The surface this antibody covers on MntR, a transcriptional regulator from Alphaproteobacteria, is built around one face of a helix and the strands and loops beside it. Charged side chains lie among small and nonpolar ones there.

The target sequence is: MSDGPESQADRFSKARSERASALLEDYTELIADLTDEHGEARLVDIARAMGIAHPTAAKAVSRLKREGLATSRPYRGVFLTEAGEAMAEKARIRHALVFDLLLAIGVPKEAAELDAEGIEHHVSDETLTAFEAFLRKG

The starting design, a pair of heavy and light variable domains, is: VH: QVQLVQSGAEVKKPGASVKVSCKASGYTLEIFIMHWVRQAPGQGLEWMGWIFPLIDFTNYAQKVQGRVTMTADTSTSTAYMDLRSLRSDDTAVYYCARNDELIGLDVWGQGTTVTVSS VL: DIVMTQTPLSLSVTPGQPASISCKSSQSVDPNSPYQNLYWYLQKPGQPPQLLIYEISNRFSGVPDRFSGSGSGTDFTLKISRVEAEDVGIYYCMQRHGLQRTFGQGTKVEIK

The predicted pose of the binder on its target:
Amino acid sequence: MSDGPESQADRFSKARSERASALLEDYTELIADLTDEHGEARLVDIARAMGIAHPTAAKAVSRLKREGLATSRPYRGVFLTEAGEAMAEKARIRHALVFDLLLAIGVPKEAAELDAEGIEHHVSDETLTAFEAFLRKG
Amino acid sequence: QVQLVQSGAEVKKPGASVKVSCKASGYTLEIFIMHWVRQAPGQGLEWMGWIFPLIDFTNYAQKVQGRVTMTADTSTSTAYMDLRSLRSDDTAVYYCARNDELIGLDVWGQGTTVTVSS
Amino acid sequence: DIVMTQTPLSLSVTPGQPASISCKSSQSVDPNSPYQNLYWYLQKPGQPPQLLIYEISNRFSGVPDRFSGSGSGTDFTLKISRVEAEDVGIYYCMQRHGLQRTFGQGTKVEIK
Repeated sequence: MSDGPESQADRFSKARSERASALLEDYTELIADLTDEHGEARLVDIARAMGIAHPTAAKAVSRLKREGLATSRPYRGVFLTEAGEAMAEKARIRHALVFDLLLAIGVPKEAAELDAEGIEHHVSDETLTAFEAFLRKG
Repeated sequence: QVQLVQSGAEVKKPGASVKVSCKASGYTLEIFIMHWVRQAPGQGLEWMGWIFPLIDFTNYAQKVQGRVTMTADTSTSTAYMDLRSLRSDDTAVYYCARNDELIGLDVWGQGTTVTVSS
Repeated sequence: DIVMTQTPLSLSVTPGQPASISCKSSQSVDPNSPYQNLYWYLQKPGQPPQLLIYEISNRFSGVPDRFSGSGSGTDFTLKISRVEAEDVGIYYCMQRHGLQRTFGQGTKVEIK
């Protein structure tokens, strides 16, 4: 569907059909982290951090742009739109909560880092609320 | 073409709640962040927070944290701001404003006057 | 929290003369961050605010070229080269810092 103009509304309609995608969240979080760390998120750094080939990272970034979650400017690399920033922030909060829960129940830090990444997209809001309540007691 | 139309004026007593609506037309509400900004009589603009309806995620200014809930109903294209435990210093005109990713707050509602008095 | 300070708070201008409004932030706008920026809004009497300038110096669609924005770091300026009657109202600067927004207290512009 590259033949006609695509409004921001059209891009987000497609994103809504795919909004449960854990991968979009992972990319937005990564772009936020790279920008915080280096002042910019370059495609080569995205590929390196995800452990993927450069063309694979380029395709992912193109998808983020189509979904209205990322944009780029000459000499500035890839950065998040406000919508992308919000998605990244939500992902960061969820990651931190799951990680902190795993530490609190005795999982060693290295395992907790890996397991939080594997678990966080499969945890319901009700479960996250329970995790938060548990951590508040301790 | 793109419009935000807000609910009418409200008069409330201290301790009550108010829910202001903001109906969007000409664009898809779900995919834009909606900000809320208020203005007390004779005062400047004060940012209150935002909602991103697509992911049902909000961020509130510290001054109103704990008393405000922002929601959206995508089926009616309407955003809401619910402010509880009202005080006299919550008397203000409340605005919704759409954020465009490049331009900022480009479309504003007409404002809703909320008066809190005993 | 970021504090935005505008000066002057009130400005009375003879039609056709220039006006200048200063906005100072307690926190610098990092030119290397894509998530930090500075904007100007006008609120005409009885109306909601409207965008004038985005990203420090870019005029929004339909804004006359007599309006210009400039500045960096913590210091920003809005200039009106020739004030007209339709320019009366309250001018606000606003700083974006990530997902947060902070307005200045406003500058009222009147015609003498």

No binding experiment stands behind what follows; structures and outcomes alike are computed predictions. Numbering runs sequentially along each chain. Antibody residues are marked heavy or light, and all others belong to the target.

In the starting model, the second heavy-chain loop lies along the target helix from Ala83 to Ile93, while the first touches Gln8, Ala9 and Phe12. The light chain supplies salt bridges to Arg73, Glu82 and Glu85. Each trial mutates the current lead, meaning the best design so far, beginning with this one.

In trial 1, heavy isoleucine 33 to histidine is predicted to disfavor complex formation relative to the current lead. The isoleucine packs against Glu82, and the variant has no reliable pose to compare. A flat, polar ring may fit poorly where a branched hydrocarbon sat. The mutation is dropped.

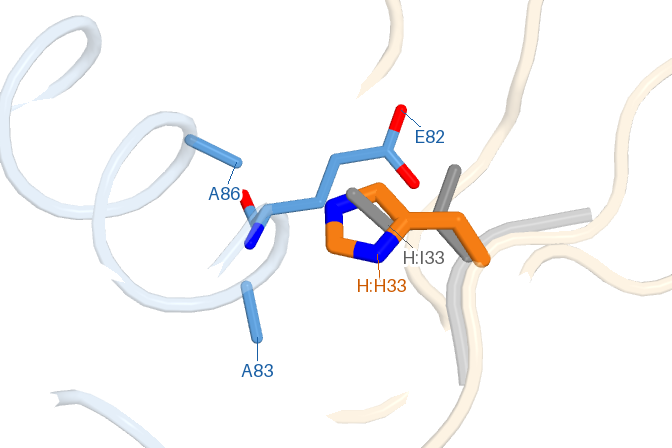
Heavy isoleucine 33 to histidine is overlaid on the earlier pose near Glu82, Ala83 and Ala86, with the old side chain gray, the new one orange and target residues blue. Each close-up shows one of several predicted models, with close polar atoms joined by dashes; the text follows the consensus of the predictions, so the two can differ.

Trial 2 pairs heavy phenylalanine 52 to isoleucine with light arginine 101 to lysine, and predicted binding shifts very unfavorably. The phenylalanine covers Ala83 and Ala86, whose small side chains let a ring approach the helix closely, and the arginine forms a salt bridge with Glu82. The variant cannot be placed with confidence. Both mutations look conservative, but losing either the ring or arginine's broad hydrogen-bonding group could be costly. Neither is kept.

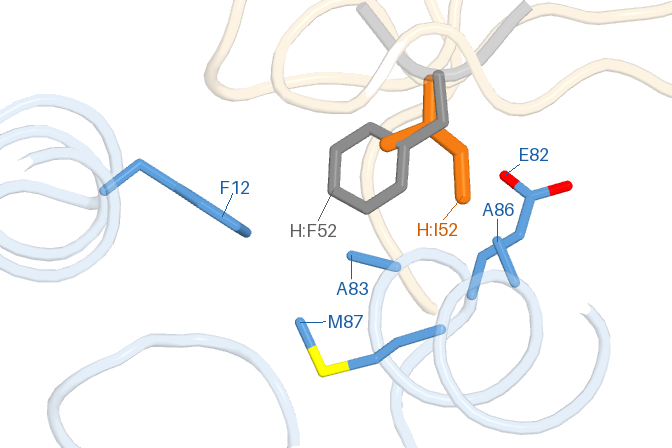
Heavy phenylalanine 52 to isoleucine is overlaid on the earlier pose beside Phe12, Ala83, Ala86 and Met87.

In trial 3, introducing light proline 31 to tyrosine and light glutamate 55 to glutamine is expected to leave binding about intact. The proline has no steady contact, while the glutamate pairs with Arg73. Afterward the pose shifts, and both new residues only graze that arginine. The salt bridge may be dispensable, or the other changes may offset its loss. The current lead stays.

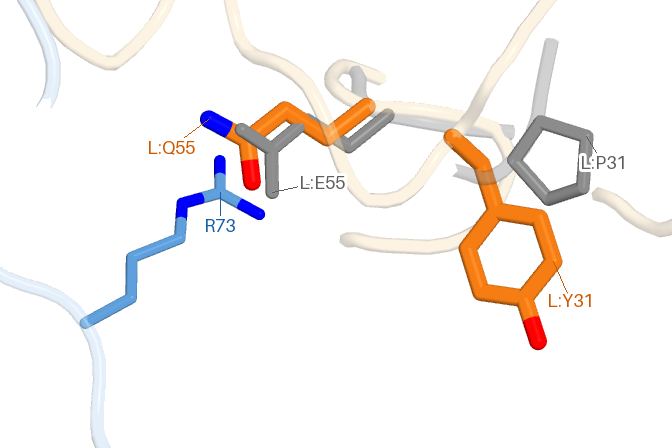
Light glutamate 55 to glutamine and light proline 31 to tyrosine are shown with Arg73.

With heavy leucine 54 to threonine and heavy phenylalanine 57 to aspartate, the design in trial 4 is predicted to rank far below the current lead. The leucine rests on Phe12, and the phenylalanine spans Ala86, Glu89, Lys90 and Ile93. No dependable pose emerges. Both mutations remove nonpolar surface, and the aspartate would bring negative charge near Glu89, so either could be responsible. Both are discarded.

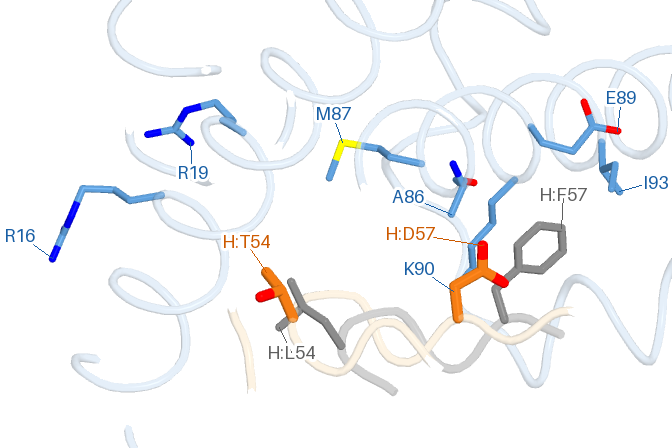
Heavy phenylalanine 57 to aspartate and heavy leucine 54 to threonine appear with Arg16, Arg19, Ala86, Glu89, Lys90 and Ile93.

Trial 5 combines heavy glutamate 101 to asparagine with light tyrosine 35 to valine, which in the model seems to strongly favor complex formation. Heavy residue 101 lies against Thr81 before and after. The light tyrosine's packing on Thr35, Leu80 and Glu85 and its hydrogen bond to the Leu80 backbone give way to a valine that just brushes Arg73. Meanwhile, heavy Leu102 gains contact with Thr71 and Thr81. Removing an acid near Glu82 may relieve repulsion, or the smaller valine may let the loops settle differently. Both mutations enter the current lead.

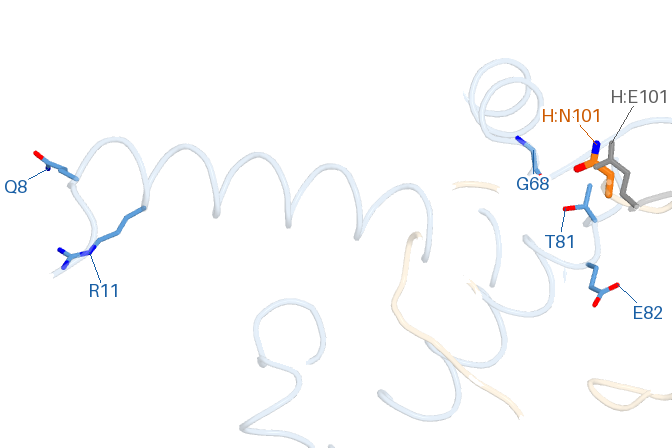
Heavy glutamate 101 to asparagine is shown with Gln8, Arg11, Gly68, Thr81 and Glu82.

In trial 6, placing heavy phenylalanine 52 to lysine in the current lead shifts computed binding sharply for the worse. The ring now sits on Leu69 and Ala83, and the lysine variant yields no trustworthy pose. This single mutation suggests that the nonpolar patch is a poor home for a flexible, charged side chain. The phenylalanine stays.

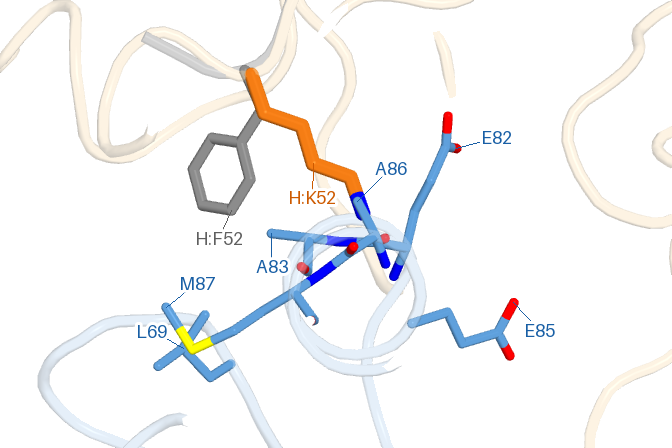
Heavy phenylalanine 52 to lysine is overlaid on the earlier pose near Leu69, Ala83, Ala86 and Met87.

Introducing light arginine 96 to leucine in trial 7 is predicted to lower binding. The arginine leans on Glu82 and forms a salt bridge with Glu85, whereas leucine hardly reaches Glu82. Light Leu99 picks up contact with Ala86, apparently too little to replace the charge pair. The arginine is retained.

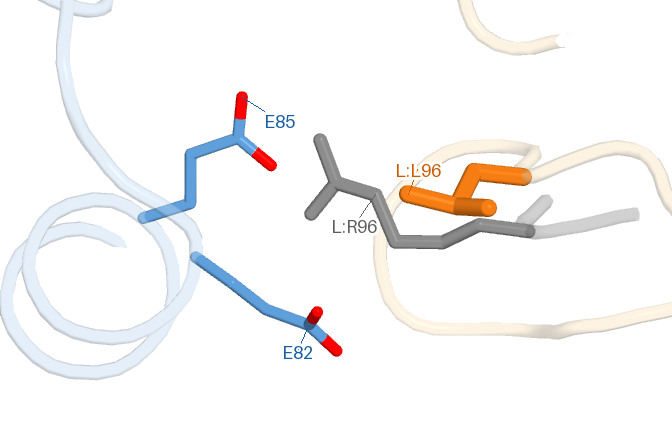
Light arginine 96 to leucine is shown with Glu82 and Glu85.

With heavy isoleucine 55 to phenylalanine and heavy asparagine 101 to leucine, trial 8 ranks far below the current lead as a predicted binder. The isoleucine packs against Met87 and Lys90, with a backbone hydrogen bond to the latter, and the asparagine meets Thr81. The variant's placement is uncertain. The ring may crowd the helix, or leucine may suit the polar surroundings of Thr81 poorly. Neither is carried forward.

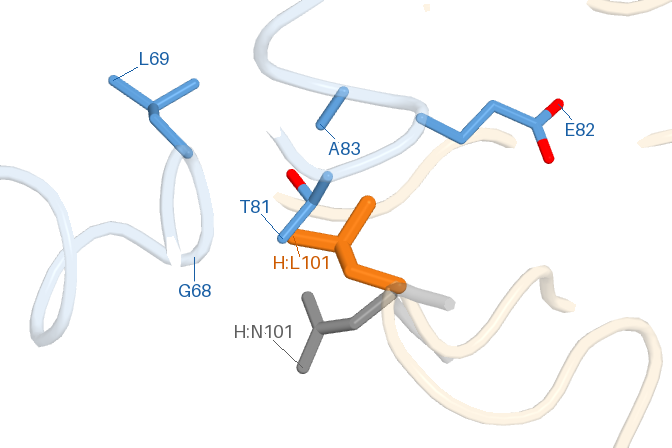
Heavy asparagine 101 to leucine is overlaid on the earlier pose near Gly68, Thr81 and Glu82.

In trial 9, heavy isoleucine 31 to lysine with light valine 35 to phenylalanine is predicted to favor complex formation. The isoleucine has no steady contact in the current lead, but lysine reaches Glu67 to form a salt bridge. The phenylalanine packs against Arg73, which valine only brushed; aromatic rings often lie well against arginine. Heavy Asn99 loses its packing on Glu82. Either new contact could explain the gain, and both mutations are kept.

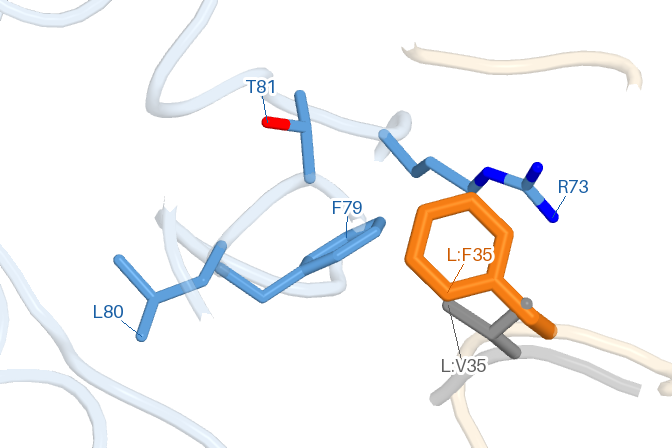
Light valine 35 to phenylalanine is shown with Arg73, Phe79, Leu80 and Thr81.

Trial 10 makes light phenylalanine 35 to tryptophan and light arginine 96 to leucine, shifting modelled binding unfavorably. Tryptophan keeps the Arg73 contact and adds Thr71, Thr81 and a hydrogen bond to the Leu80 backbone. Leucine still touches Glu82 but gives up the arginine's salt bridges to Glu82 and Glu85. Trial 7 makes that loss the likelier cause, leaving the tryptophan's own effect unknown. Both are set aside.

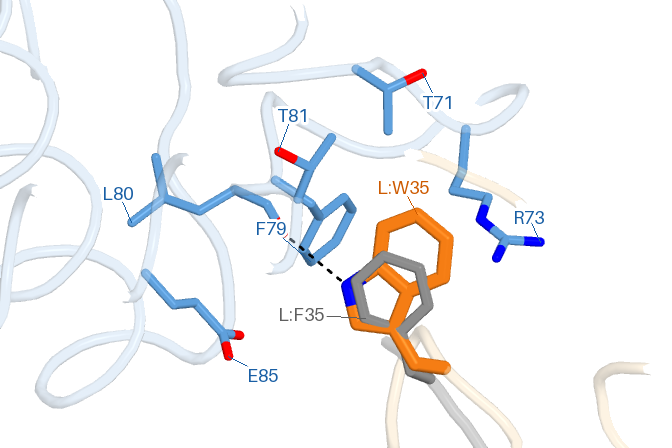
Light phenylalanine 35 to tryptophan appears with Thr71, Arg73, Leu80 and Thr81.

In trial 11, introducing heavy phenylalanine 52 to arginine and heavy asparagine 99 to leucine is expected to lower binding greatly. The ring covers Leu69 and Ala83, and the asparagine hydrogen-bonds to Glu82. Without a reliable new pose, one can only infer that charge on the nonpolar patch, the loss of a polar partner for Glu82, or both do the damage. The current lead is unchanged.

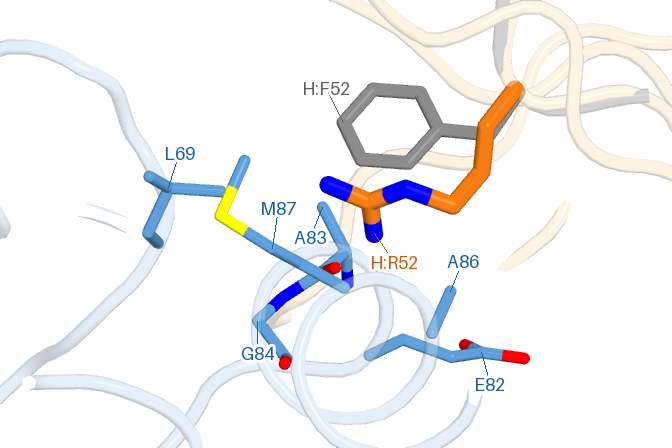
Heavy phenylalanine 52 to arginine is overlaid on the earlier pose near Leu69, Glu82, Ala83 and Met87.

With heavy phenylalanine 52 to valine and light asparagine 32 to serine, trial 12 is predicted to fall far below the current lead. The asparagine makes a backbone hydrogen bond with Arg76, and the variant's contacts cannot be read with confidence. Valine may be too short to cover Leu69 and Ala83 as the ring does, though the serine could also contribute. Both are dropped.

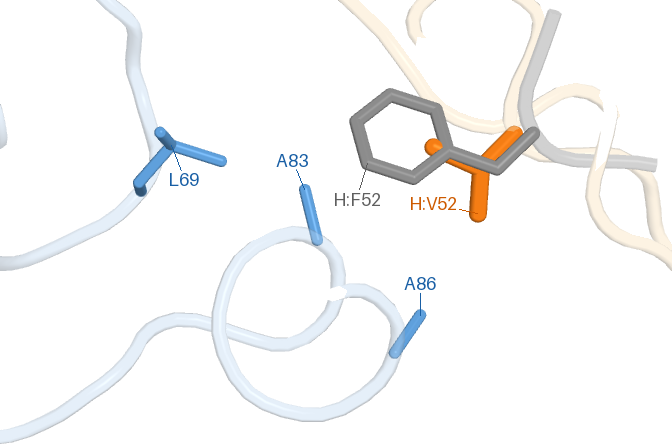
Heavy phenylalanine 52 to valine is shown with Leu69, Ala83 and Ala86.

In trial 13, heavy asparagine 101 to aspartate with light arginine 101 to tryptophan seems to disfavor the modelled complex. The asparagine touches Thr81 and hydrogen-bonds to the backbones of Gly68 and Glu82. Aspartate keeps Thr81 and bonds to the Ala83 backbone, but puts negative charge near Glu82. Tryptophan packs against Glu82 and hydrogen-bonds to it, replacing a salt bridge. Both mutations plausibly worsen the charge balance there, and neither is kept.

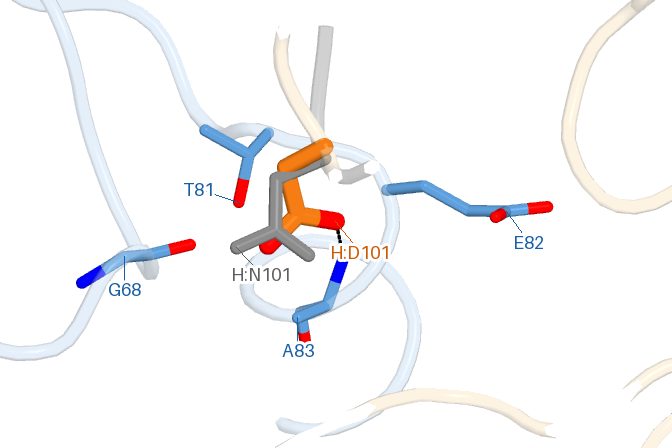
Heavy asparagine 101 to aspartate appears with Gly68, Thr81, Glu82 and Ala83.

In trial 14, light leucine 99 to phenylalanine shifts predicted binding favorably. Leucine lies against Glu85, Ala86 and Glu89; phenylalanine keeps these and extends to Glu82, while heavy Ile55 gains contact with Ala86. Glutamates have nonpolar stems beneath their charged tips, and the broader ring probably covers them better. The mutation is kept.

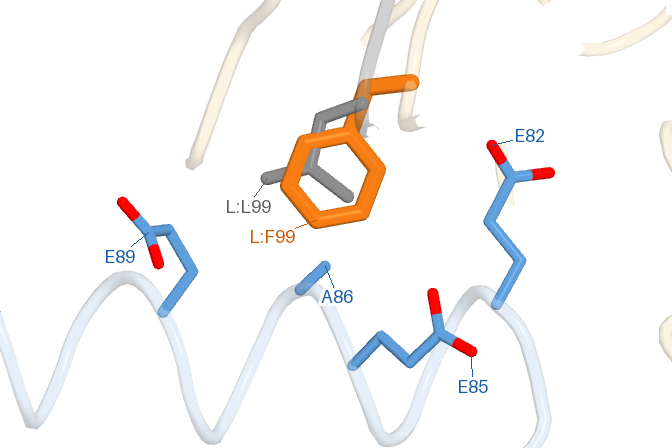
Light leucine 99 to phenylalanine is shown with Glu82, Glu85, Ala86 and Glu89.

This design is the best overall and is predicted to bind far better than the start. It differs by heavy Lys31, heavy Asn101, light Phe35 and light Phe99.

Its sequence is: VH: QVQLVQSGAEVKKPGASVKVSCKASGYTLEKFIMHWVRQAPGQGLEWMGWIFPLIDFTNYAQKVQGRVTMTADTSTSTAYMDLRSLRSDDTAVYYCARNDNLIGLDVWGQGTTVTVSS VL: DIVMTQTPLSLSVTPGQPASISCKSSQSVDPNSPFQNLYWYLQKPGQPPQLLIYEISNRFSGVPDRFSGSGSGTDFTLKISRVEAEDVGIYYCMQRHGFQRTFGQGTKVEIK

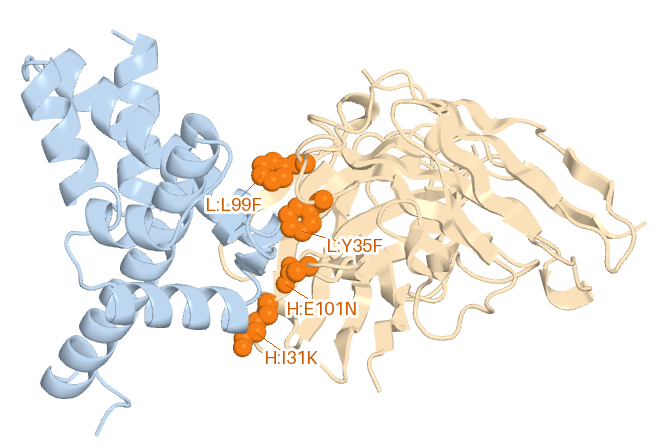
The whole final complex shows the target in pale blue and the antibody in pale orange, with side chains that differ from the start as orange spheres.

The predictions favor nonpolar cover along the target helix: heavy Phe52 over Leu69 and Ala83, heavy Ile33 against Glu82 and Ala83, and light Phe99 across Ala86 and the neighboring glutamates. Single mutations support each of these. Heavy Ile55 and heavy Phe57 continue the cover toward Lys90 and Ile93, though they are tested only in pairs.

Around Glu82 and Glu85, the predictions favor positive or neutral polar partners, most clearly light Arg96, with light Arg101, heavy Asn99 and heavy Asn101 supported by paired mutations. At the edges, heavy Lys31 near Glu67 and light Phe35 against Arg73 are favored together. The changes to avoid, on this computed evidence, are shrinking or charging the heavy-chain rings on the helix, removing the light-chain arginines that meet the glutamates, and placing an acid beside Glu82.